# Antibody variants against rice elicitor-responsive protein 3

A site that mixes exposed strands, prolines and acidic side chains poses two chemical problems: a binder must cover its nonpolar patches while replacing the hydrogen bonds that its polar groups make with water. Here an antibody Fv faces such a site on elicitor-responsive protein 3 from Oryza sativa subsp. indica. All structures and binding effects are calculated, not measured.

Target: MVQGTLEVLLVGAKGLENTDYLCNMDPYAVLKCRSQEQKSSVASGKGSDPEWNETFMFSVTHNATELIIKLMDSDSGTDDDFVGEATISLEAIYTEGSIPPTVYNVVKEEEYRGEIKVGLTFTPEDDRDRGLSEEDIGGWKQSS

Starting design: VH: EVTLKESGPALVKPTQTLTLTCTFSGFSLSTPGFNAGWIRQPPGKALEWLANINIKDKKYYNPSLKNRLTISKDTSKNQVVLTMTNMDPVDTATYYCARIAHFGFAVWGQGTMVTVSS VL: DIQMTQSPSSLSASVGDRVTITCLASEDIYNVLAWYQQKPGKAPKLLIYAASTLESGVPSRFSGSGSGTDYTLTISSLQPEDFATYYCQQMVVPPYTFGGGTKVEIK

Modelled complex:
């Protein structure tokens, strides 16, 4: 198994629909890979077409198979609404090394709820870098 | 430390075929996510991307040079090889190999100067 | 092909100056933009990727910004070691095109 860093470029989303809630959305994304979870900023004032342009780093082995991105609608007065999710297979990144921003469907209960645009890169750790992490598997710590 | 080193002739004659080799140290070409390529720079001019190859031998070429370029890798020697046919004096440049990471060319060789002259 | 137009082609500045270099793509590149620094006789060095993320070991005086087709590299306080040529590059689709470069010279 090869340890490395999965970097996710969350560009934005288009055409998000929340049929259970008709007010303007303030969307954010929750990104999950295996047991790791990270959140984007809230895209206030963009409604159904948020733009983030944010990068997320996940420490993974190359046997991680998918990235789940859940889209949520932030509401300051109530619990946040689940808009939908996209499932992104990671098999191609381990051969390509870098995949430019690609569109993925956002679905809720198998119904289309819009699309997201996401770029991926996988950077394998070489032997000389292994001694820099404080923990073998908790290494979301950015190298500097 | 991952290092890349270009090797090949410093001088070629017009119409000859150039073969350049990039040797990787500290990194196996069989590593998942491997992607590397070649960039050239004529003296005093901008950088120009030439070609890339990934772990599964998928190859990408600059369309303006596609008929003249071949990229390959030799996993047993840990080398990436660029072949460029029908060399012309305008192809005089420093040739770099580089590895893709982080949505960019993160690791570069030192470069090798190739002069195309009679 | 995505064309990358970089400006200015050269500039003169003093140590301590704020320097701004722009890069214009002929179409949306979705923040998949890299910035490189190159000193004479040396290979380029990756400074910034994904438009705004600093490569490991790059000083915090370097920053990148922009989206869509318009991108900027900023050096907040120019240092003697920053006199170099800077290139932008799109990494969205082959050919992975570079800007024409910006030479930053001492005044």
């Amino acid at each position: 198994m090869v340890q490395g860093t999965l970097e996710v470029l969350l560009v934005g989303a288009k055409g998000l629909e929340n049929t259970d809630y008709l007010c303007n959305m303030d969307p954010y994304a929750v990104l999950k890979c295996r047991s790791q979870e990270q959140k984007s900023s809230v895209a206030s004032g963009k409604g159904s077409d948020p733009e983030w342009n944010e990068t997320f780093m996940f420490s993974v082995t190359h046997n991680a198979t998918e990235l789940i991105i859940k889209l949520m609608d932030s509401d300051s007065g109530t619990d946040d609404d689940f808009v939908g999710e996209a499932t992104i297979s990671l098999e191609a990144i381990y051969t390509e090394g870098s995949i430019p921003p690609t569109v993925y469907n956002v679905v809720k209960e198998e119904e289309y709820r819009g699309e997201i645009k996401v770029g991926l890169t996988f950077t394998p750790e070489d032997d000389r870098d292994r001694g820099l992490s404080e923990e073998d598997i908790g290494g979301w710590k950015q190298s500097s | 430390e991952v290092t890349l080193k270009e090797s090949g002739p410093a001088l070629v004659k017009p119409t000859q075929t150039l073969t350049l080799t990039c040797t990787f140290s500290g990194f196996s070409l069989s590593t998942p996510g491997f992607n590397a390529g070649w960039i050239r720079q004529p003296p005093g001019k901008a950088l120009e991307w030439l070609a890339n190859i990934n772990i599964k031998d998928k190859k990408y070429y600059n369309p303006s040079l596609k008929n003249r370029l071949t990229i390959s890798k030799d996993t047993s020697k840990n080398q990436v090889v660029l072949t460029m046919t029908n060399m012309d004096p305008v192809d005089t440049a420093t040739y770099y190999c580089a590895r893709i990471a982080h949505f960019g060319f993160a690791v570069w060789g030192q470069g090798t100067m190739v002069t195309v002259s009679s | 092909d995505i064309q990358m137009t970089q400006s200015p082609s050269s500039l003169s500045a003093s140590v301590g100056d704020r320097v701004t270099i722009t890069c214009l793509a002929s179409e949306d590149i979705y923040n998949v933009l890299a910035w490189y620094q190159q000193k004479p006789g040396k290979a380029p060095k990756l400074l910034i990727y994904a438009a705004s993320t600093l490569e490991s070991g790059v000083p915090s005086r370097f920053s990148g910004s922009g989206s869509g087709t318009d991108y900027t590299l900023t050096i907040s306080s120019l240092q003697p070691e920053d006199f170099a040529t800077y290139y932008c590059q799109q990494m969205v689709v082959p050919p992975y095109t570079f800007g024409g470069g910006t030479k930053v010279e001492i005044k």

Numbering is sequential along each chain. Binder residues are marked VH or VL, and each variant is compared with the baseline, the best design so far.

## VL S to L at position 56

This mutation is computed to be neutral. VL S56 has no stable contact, whereas leucine rests against target R130. Elsewhere, VH gains contacts with target D127 and loses others with T123 and D126, possibly an even exchange.

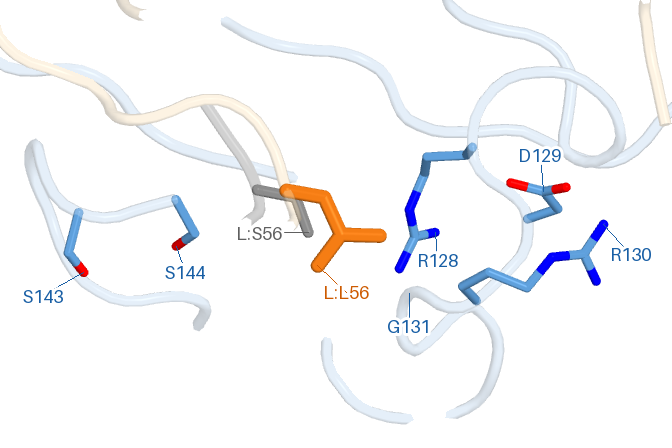
VL S to L at position 56, old side chain gray and new orange, with target residues including R128 and R130 in blue. The close-ups each come from a single predicted structure, whose polar contacts are dashed; the text goes by what most predictions agree on, which may be fewer bonds.

## VH H to R at position 102; VL L to H at position 54 and V to L at position 92

The variant is level with the baseline by the score. VH R102 trades histidine's contacts with target E7 and T123 for a backbone hydrogen bond to T121. VL L92 reaches target P101, perhaps compensating, while VL position 54 remains unengaged.

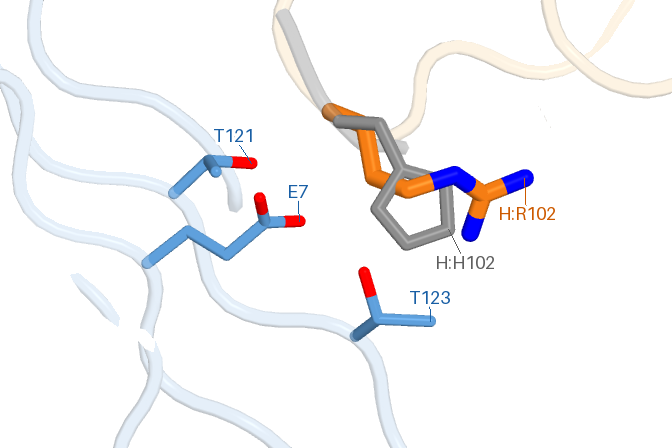
VH H to R at position 102, with target E7, T121 and T123.

## VH P to G at position 32 and D to G at position 57; VL T to K at position 53

Together these are computed to be strongly unfavorable, and the complex cannot be modelled reliably. In the baseline, VH P32 lies against target V2 and H62, VH D57 has no stable contact, and VL T53 grazes target T55. Glycines may loosen the loops, but no mutation is isolated.

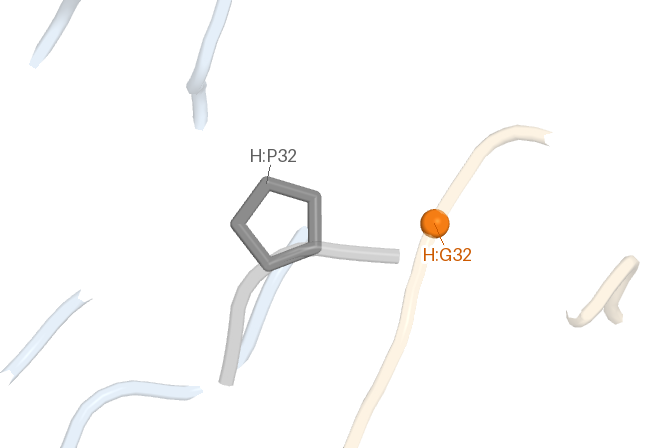
VH P to G at position 32, with the old binder overlaid on the new pose and no target residue nearby.

## VH K to N at position 56

Asparagine here is inferior by the score. It keeps lysine's packing against target T95 and adds a hydrogen bond, but the binder shifts. Contacts from VH F27 and A101 to target P124 and T123 disappear, which may outweigh the gain.

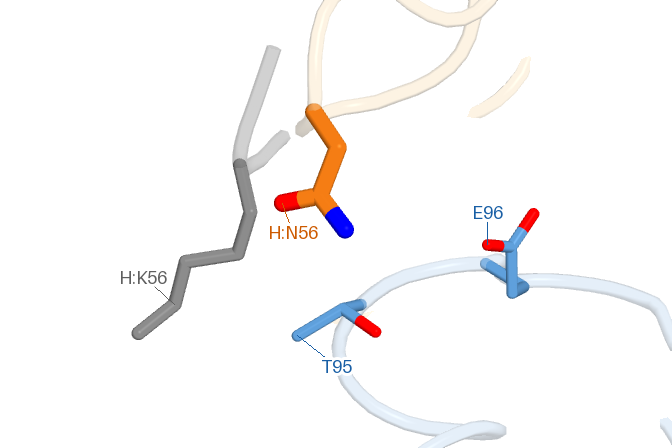
VH K to N at position 56, with target T95 and E96.

## VL T to N at position 53

This mutation is computed to be slightly favorable and enters the baseline. Threonine only brushes target T55, whereas asparagine hydrogen-bonds to this strand residue, probably because its amide reaches farther from CDR-L2.

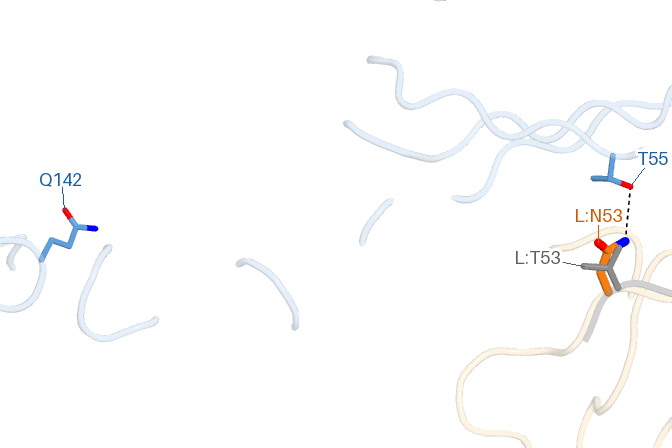
VL T to N at position 53, with target T55 and Q142.

## VH G to H at position 33 and H to Q at position 102; VL V to L at position 92

By the score this combination is far inferior, with no dependable placement on the target. In the baseline, VH G33 bonds backbone to backbone with target Y94, VH H102 bonds to target E7, and VL V92 grazes target P100. Crowding at the glycine site is one possible cause.

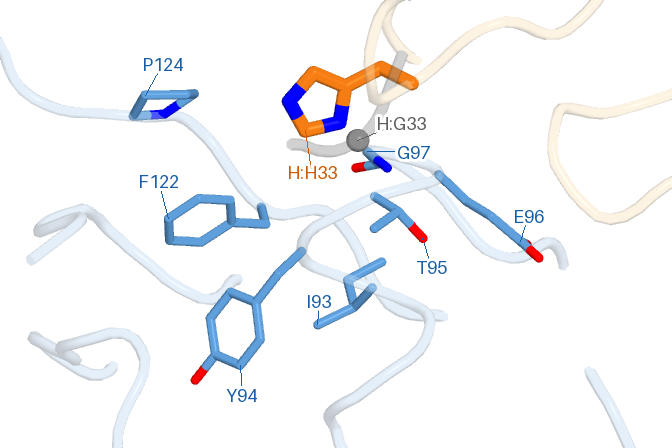
VH G to H at position 33, with target residues including Y94, T95 and E96.

## VL V to Y at position 92

Tyrosine is computed to be unfavorable. It covers target P100 and P101, where valine scarcely reaches P100, and VH K58 gains a salt bridge to target E96. However, VH P32 loses target V2 and H62, suggesting a cost elsewhere in the interface.

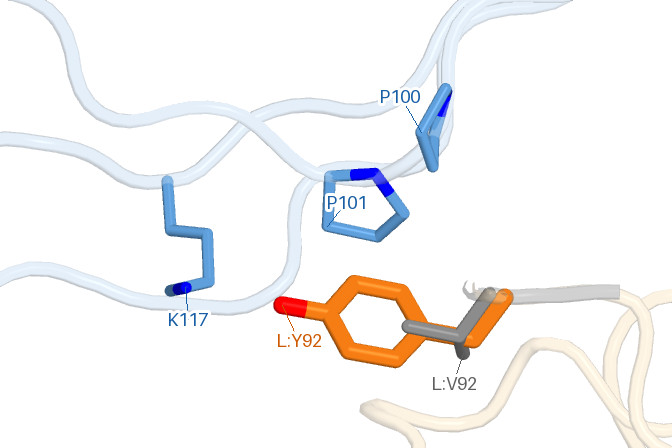
VL V to Y at position 92, with target P100, P101 and K117.

## VH I to L at position 55 and I to R at position 100; VL V to Y at position 92

This variant is superior by the score, and all three mutations are carried forward. VH L55 retains packing against target T95 and adds a backbone hydrogen bond with it. VH R100 lies against target S98, which isoleucine hardly reaches.

VL Y92 again covers both prolines and the VH K58 salt bridge reappears, now with VH P32 undisturbed. Since tyrosine alone is unfavorable, one or both VH mutations probably supply the benefit or help accommodate it.

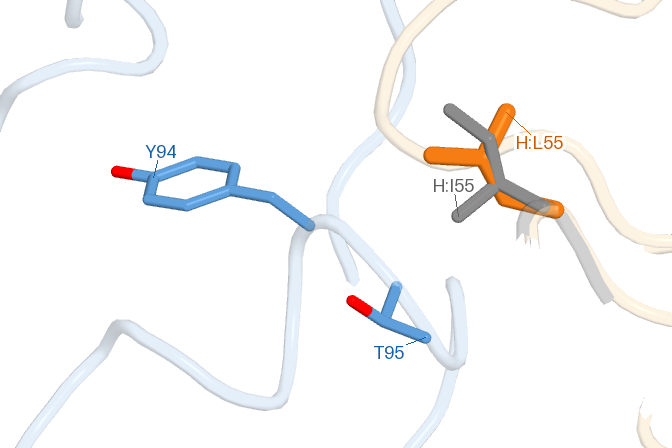
VH I to L at position 55, with target Y94 and T95.

## VH P to I at position 32

Isoleucine is probably inferior by the score. It keeps target H62 and exchanges V2 for Y94 and F122, while VH H102 loses target T123. Proline's ring may hold CDR-H1 in a more suitable shape.

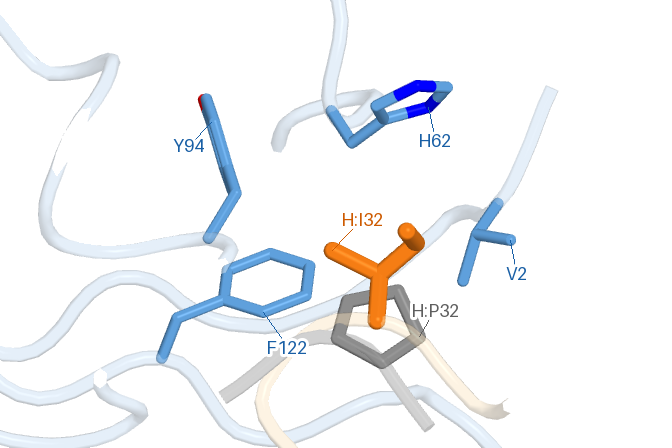
VH P to I at position 32, with target V2, H62, Y94 and F122.

## VL N to Y at position 31

The computed effect is unfavorable. Tyrosine preserves the contact with target N53 and adds V11, so more packing is no guarantee of benefit. The VH K58 salt bridge is lost, although the contacts establish no clear cause.

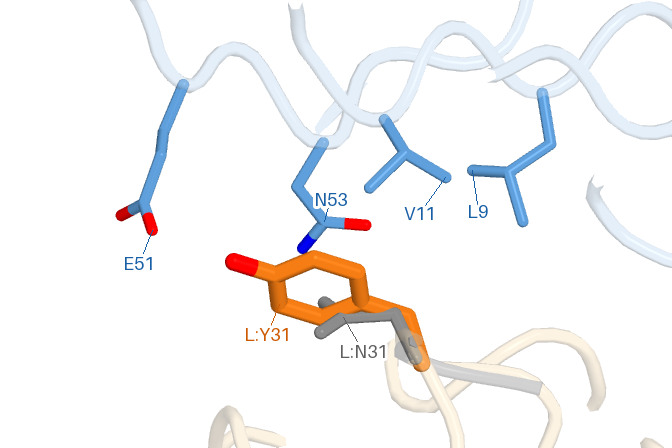
VL N to Y at position 31, with target L9, V11, E51 and N53.

## VH G to D at position 33

Aspartate is computed to be strongly unfavorable, leaving no credible model of the complex. Glycine brings the CDR-H1 backbone within hydrogen-bonding distance of target Y94. That close approach probably cannot accommodate a side chain, particularly an acidic one near target E96.

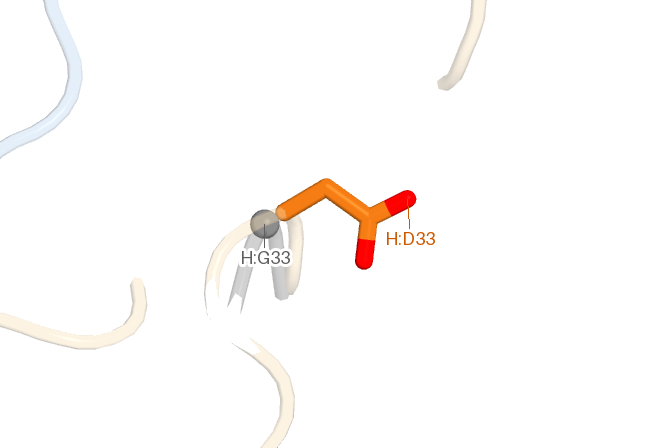
VH G to D at position 33, with the old binder overlaid on the new pose and no target residue in range.

## VH P to A at position 32; VL N to T at position 31 and V to G at position 93

The score leaves this variant about level with the baseline. VH A32 keeps target V2 and swaps H62 for Y94, VL T31 preserves packing against target N53, and VL position 93 stays unengaged. The VH K58 salt bridge disappears without a net penalty.

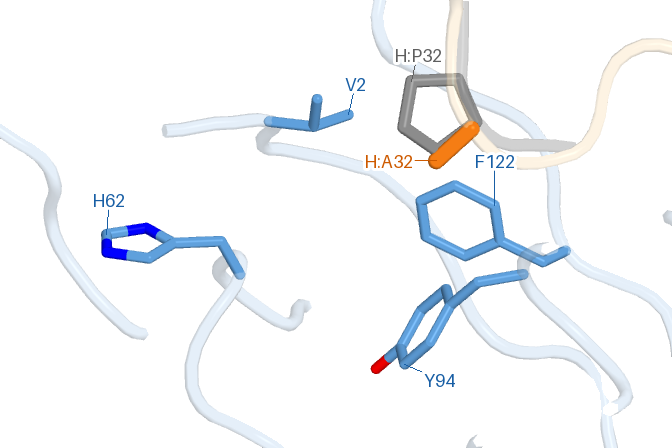
VH P to A at position 32, with target V2, H62, Y94 and F122.

## VH F to Y at position 103

Adding this hydroxyl is computed to be neutral. The ring stays against target L9, G119 and T121, and tyrosine bonds to the backbones of I99 and L120. CDR-H2 meanwhile loses contacts with target T95 and E96, perhaps cancelling the gain.

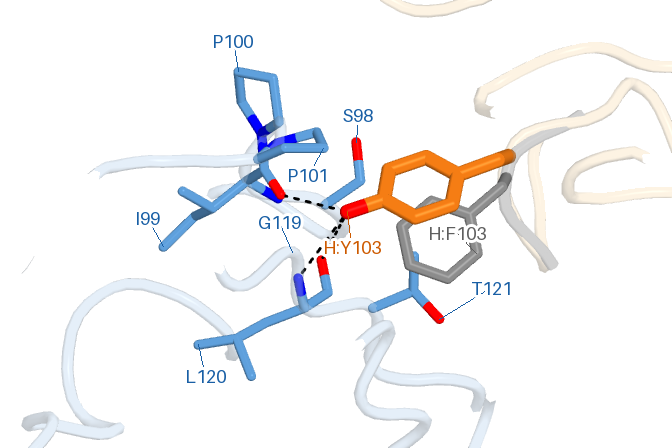
VH F to Y at position 103, with target residues including I99, G119, L120 and T121.

## VH P to A at position 32; VL N to K at position 53 and Y to V at position 92

This combination is far inferior by the score. VH A32 loses target H62, VL K53 touches target T55 without asparagine's hydrogen bond, and VL V92 largely uncovers the prolines. CDR-H2 also loses contacts with target T95 and E96. The penalty cannot be assigned to one mutation.

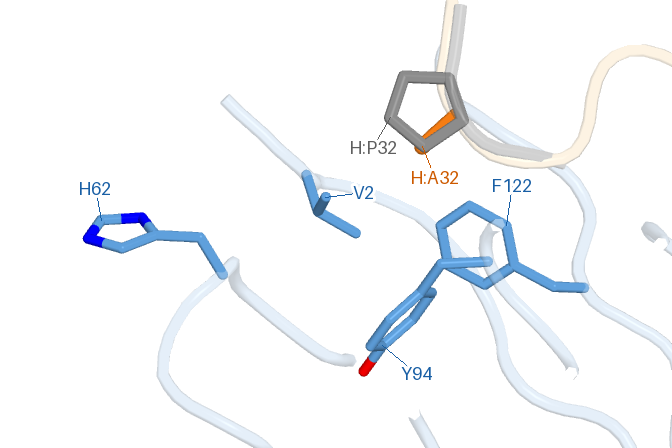
VH P to A at position 32, shown beside target V2, H62, Y94 and F122.

## VL V to A at position 32

Alanine is about equivalent by the score. Like valine, it contacts target P101, so a methyl group appears sufficient here, even though VL Y92 loses target P100 and the VH K58 salt bridge opens.

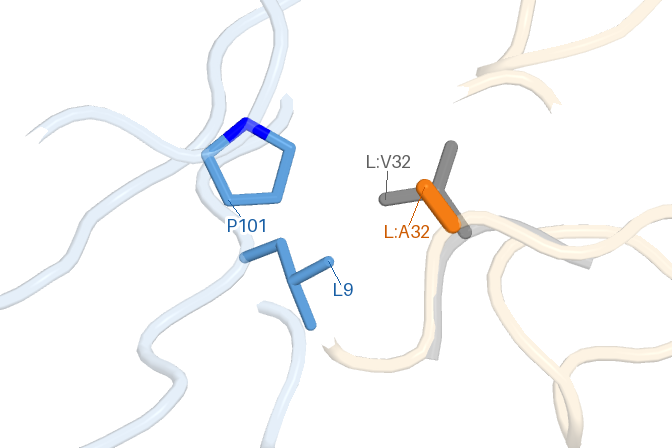
VL V to A at position 32, with target L9 and P101.

## VL V to S at position 93

Serine is computed to be favorable and joins the baseline. Neither residue holds a stable contact with the target, so contacts do not explain the result. A polar side chain may simply suit this part of CDR-L3.

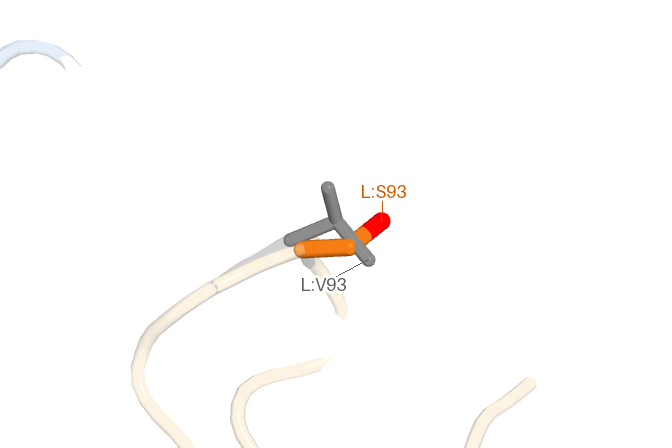
VL V to S at position 93, with no target residue close enough to draw.

## VH N to Y at position 35, H to Y at position 102 and F to R at position 103

These mutations are computed to be strongly unfavorable, and no reliable complex emerges. They replace hydrogen-bond partners of target E7 and the E96 backbone, along with the ring covering target L9 and G119 to T121. Added bulk or a buried charge could each be responsible.

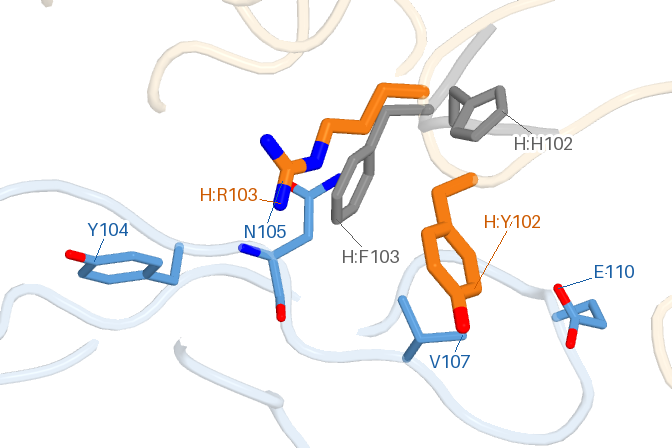
VH F to R at position 103 and H to Y at position 102, with the old binder overlaid on the new pose near target Y104, N105, V107 and E110.

## VH L to Q at position 55

Glutamine is slightly inferior by the score. It only skims target Y94 and T95, whereas leucine packs against T95 and shares a backbone hydrogen bond with it. Leucine's shape probably seats CDR-H2 more closely.

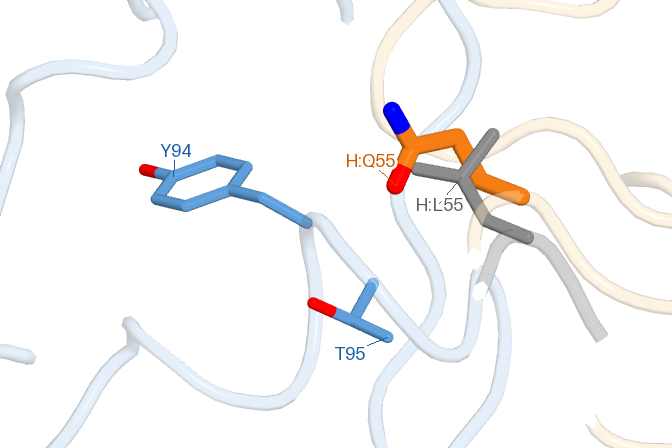
VH L to Q at position 55, with target Y94 and T95.

## The final design and what the target wants

The best design is far superior to the start by the score, and its interface is predicted with confidence. VH carries I to L at position 55 and I to R at position 100. VL carries T to N at position 53, V to Y at position 92 and V to S at position 93.

Final design: VH: EVTLKESGPALVKPTQTLTLTCTFSGFSLSTPGFNAGWIRQPPGKALEWLANINLKDKKYYNPSLKNRLTISKDTSKNQVVLTMTNMDPVDTATYYCARRAHFGFAVWGQGTMVTVSS VL: DIQMTQSPSSLSASVGDRVTITCLASEDIYNVLAWYQQKPGKAPKLLIYAASNLESGVPSRFSGSGSGTDYTLTISSLQPEDFATYYCQQMYSPPYTFGGGTKVEIK

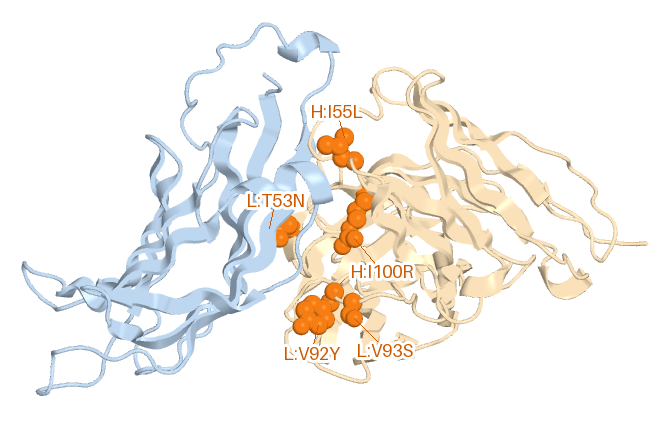
The final complex, target pale blue and binder pale orange, with side chains that differ from the start as orange spheres.

Around target Y94 to S98, the predictions favor a close backbone approach through glycine at VH position 33 and leucine at VH position 55. VH N35, N54, K58 and Y60 supply polar partners for target E96, and the long VH R100 hydrogen-bonds to target S98. Nearby, VH P32 covers target V2 and H62.

On the strands, they favor an aromatic ring, phenylalanine or tyrosine, at VH position 103 and an amide at VL position 53, with VH H102 and VL Y49 bonding to target E7. VL Y30 and Y92 cover the target's proline patch, although VL Y92 is favored only alongside the accompanying VH mutations. Serine is preferred to valine at VL position 93.

The clearest predicted liability is replacing VH G33. Combinations that put lysine at VL position 53, or alter VH N35, H102 and F103 together, also fare badly. An added contact offers little predicted benefit when it displaces established ones elsewhere.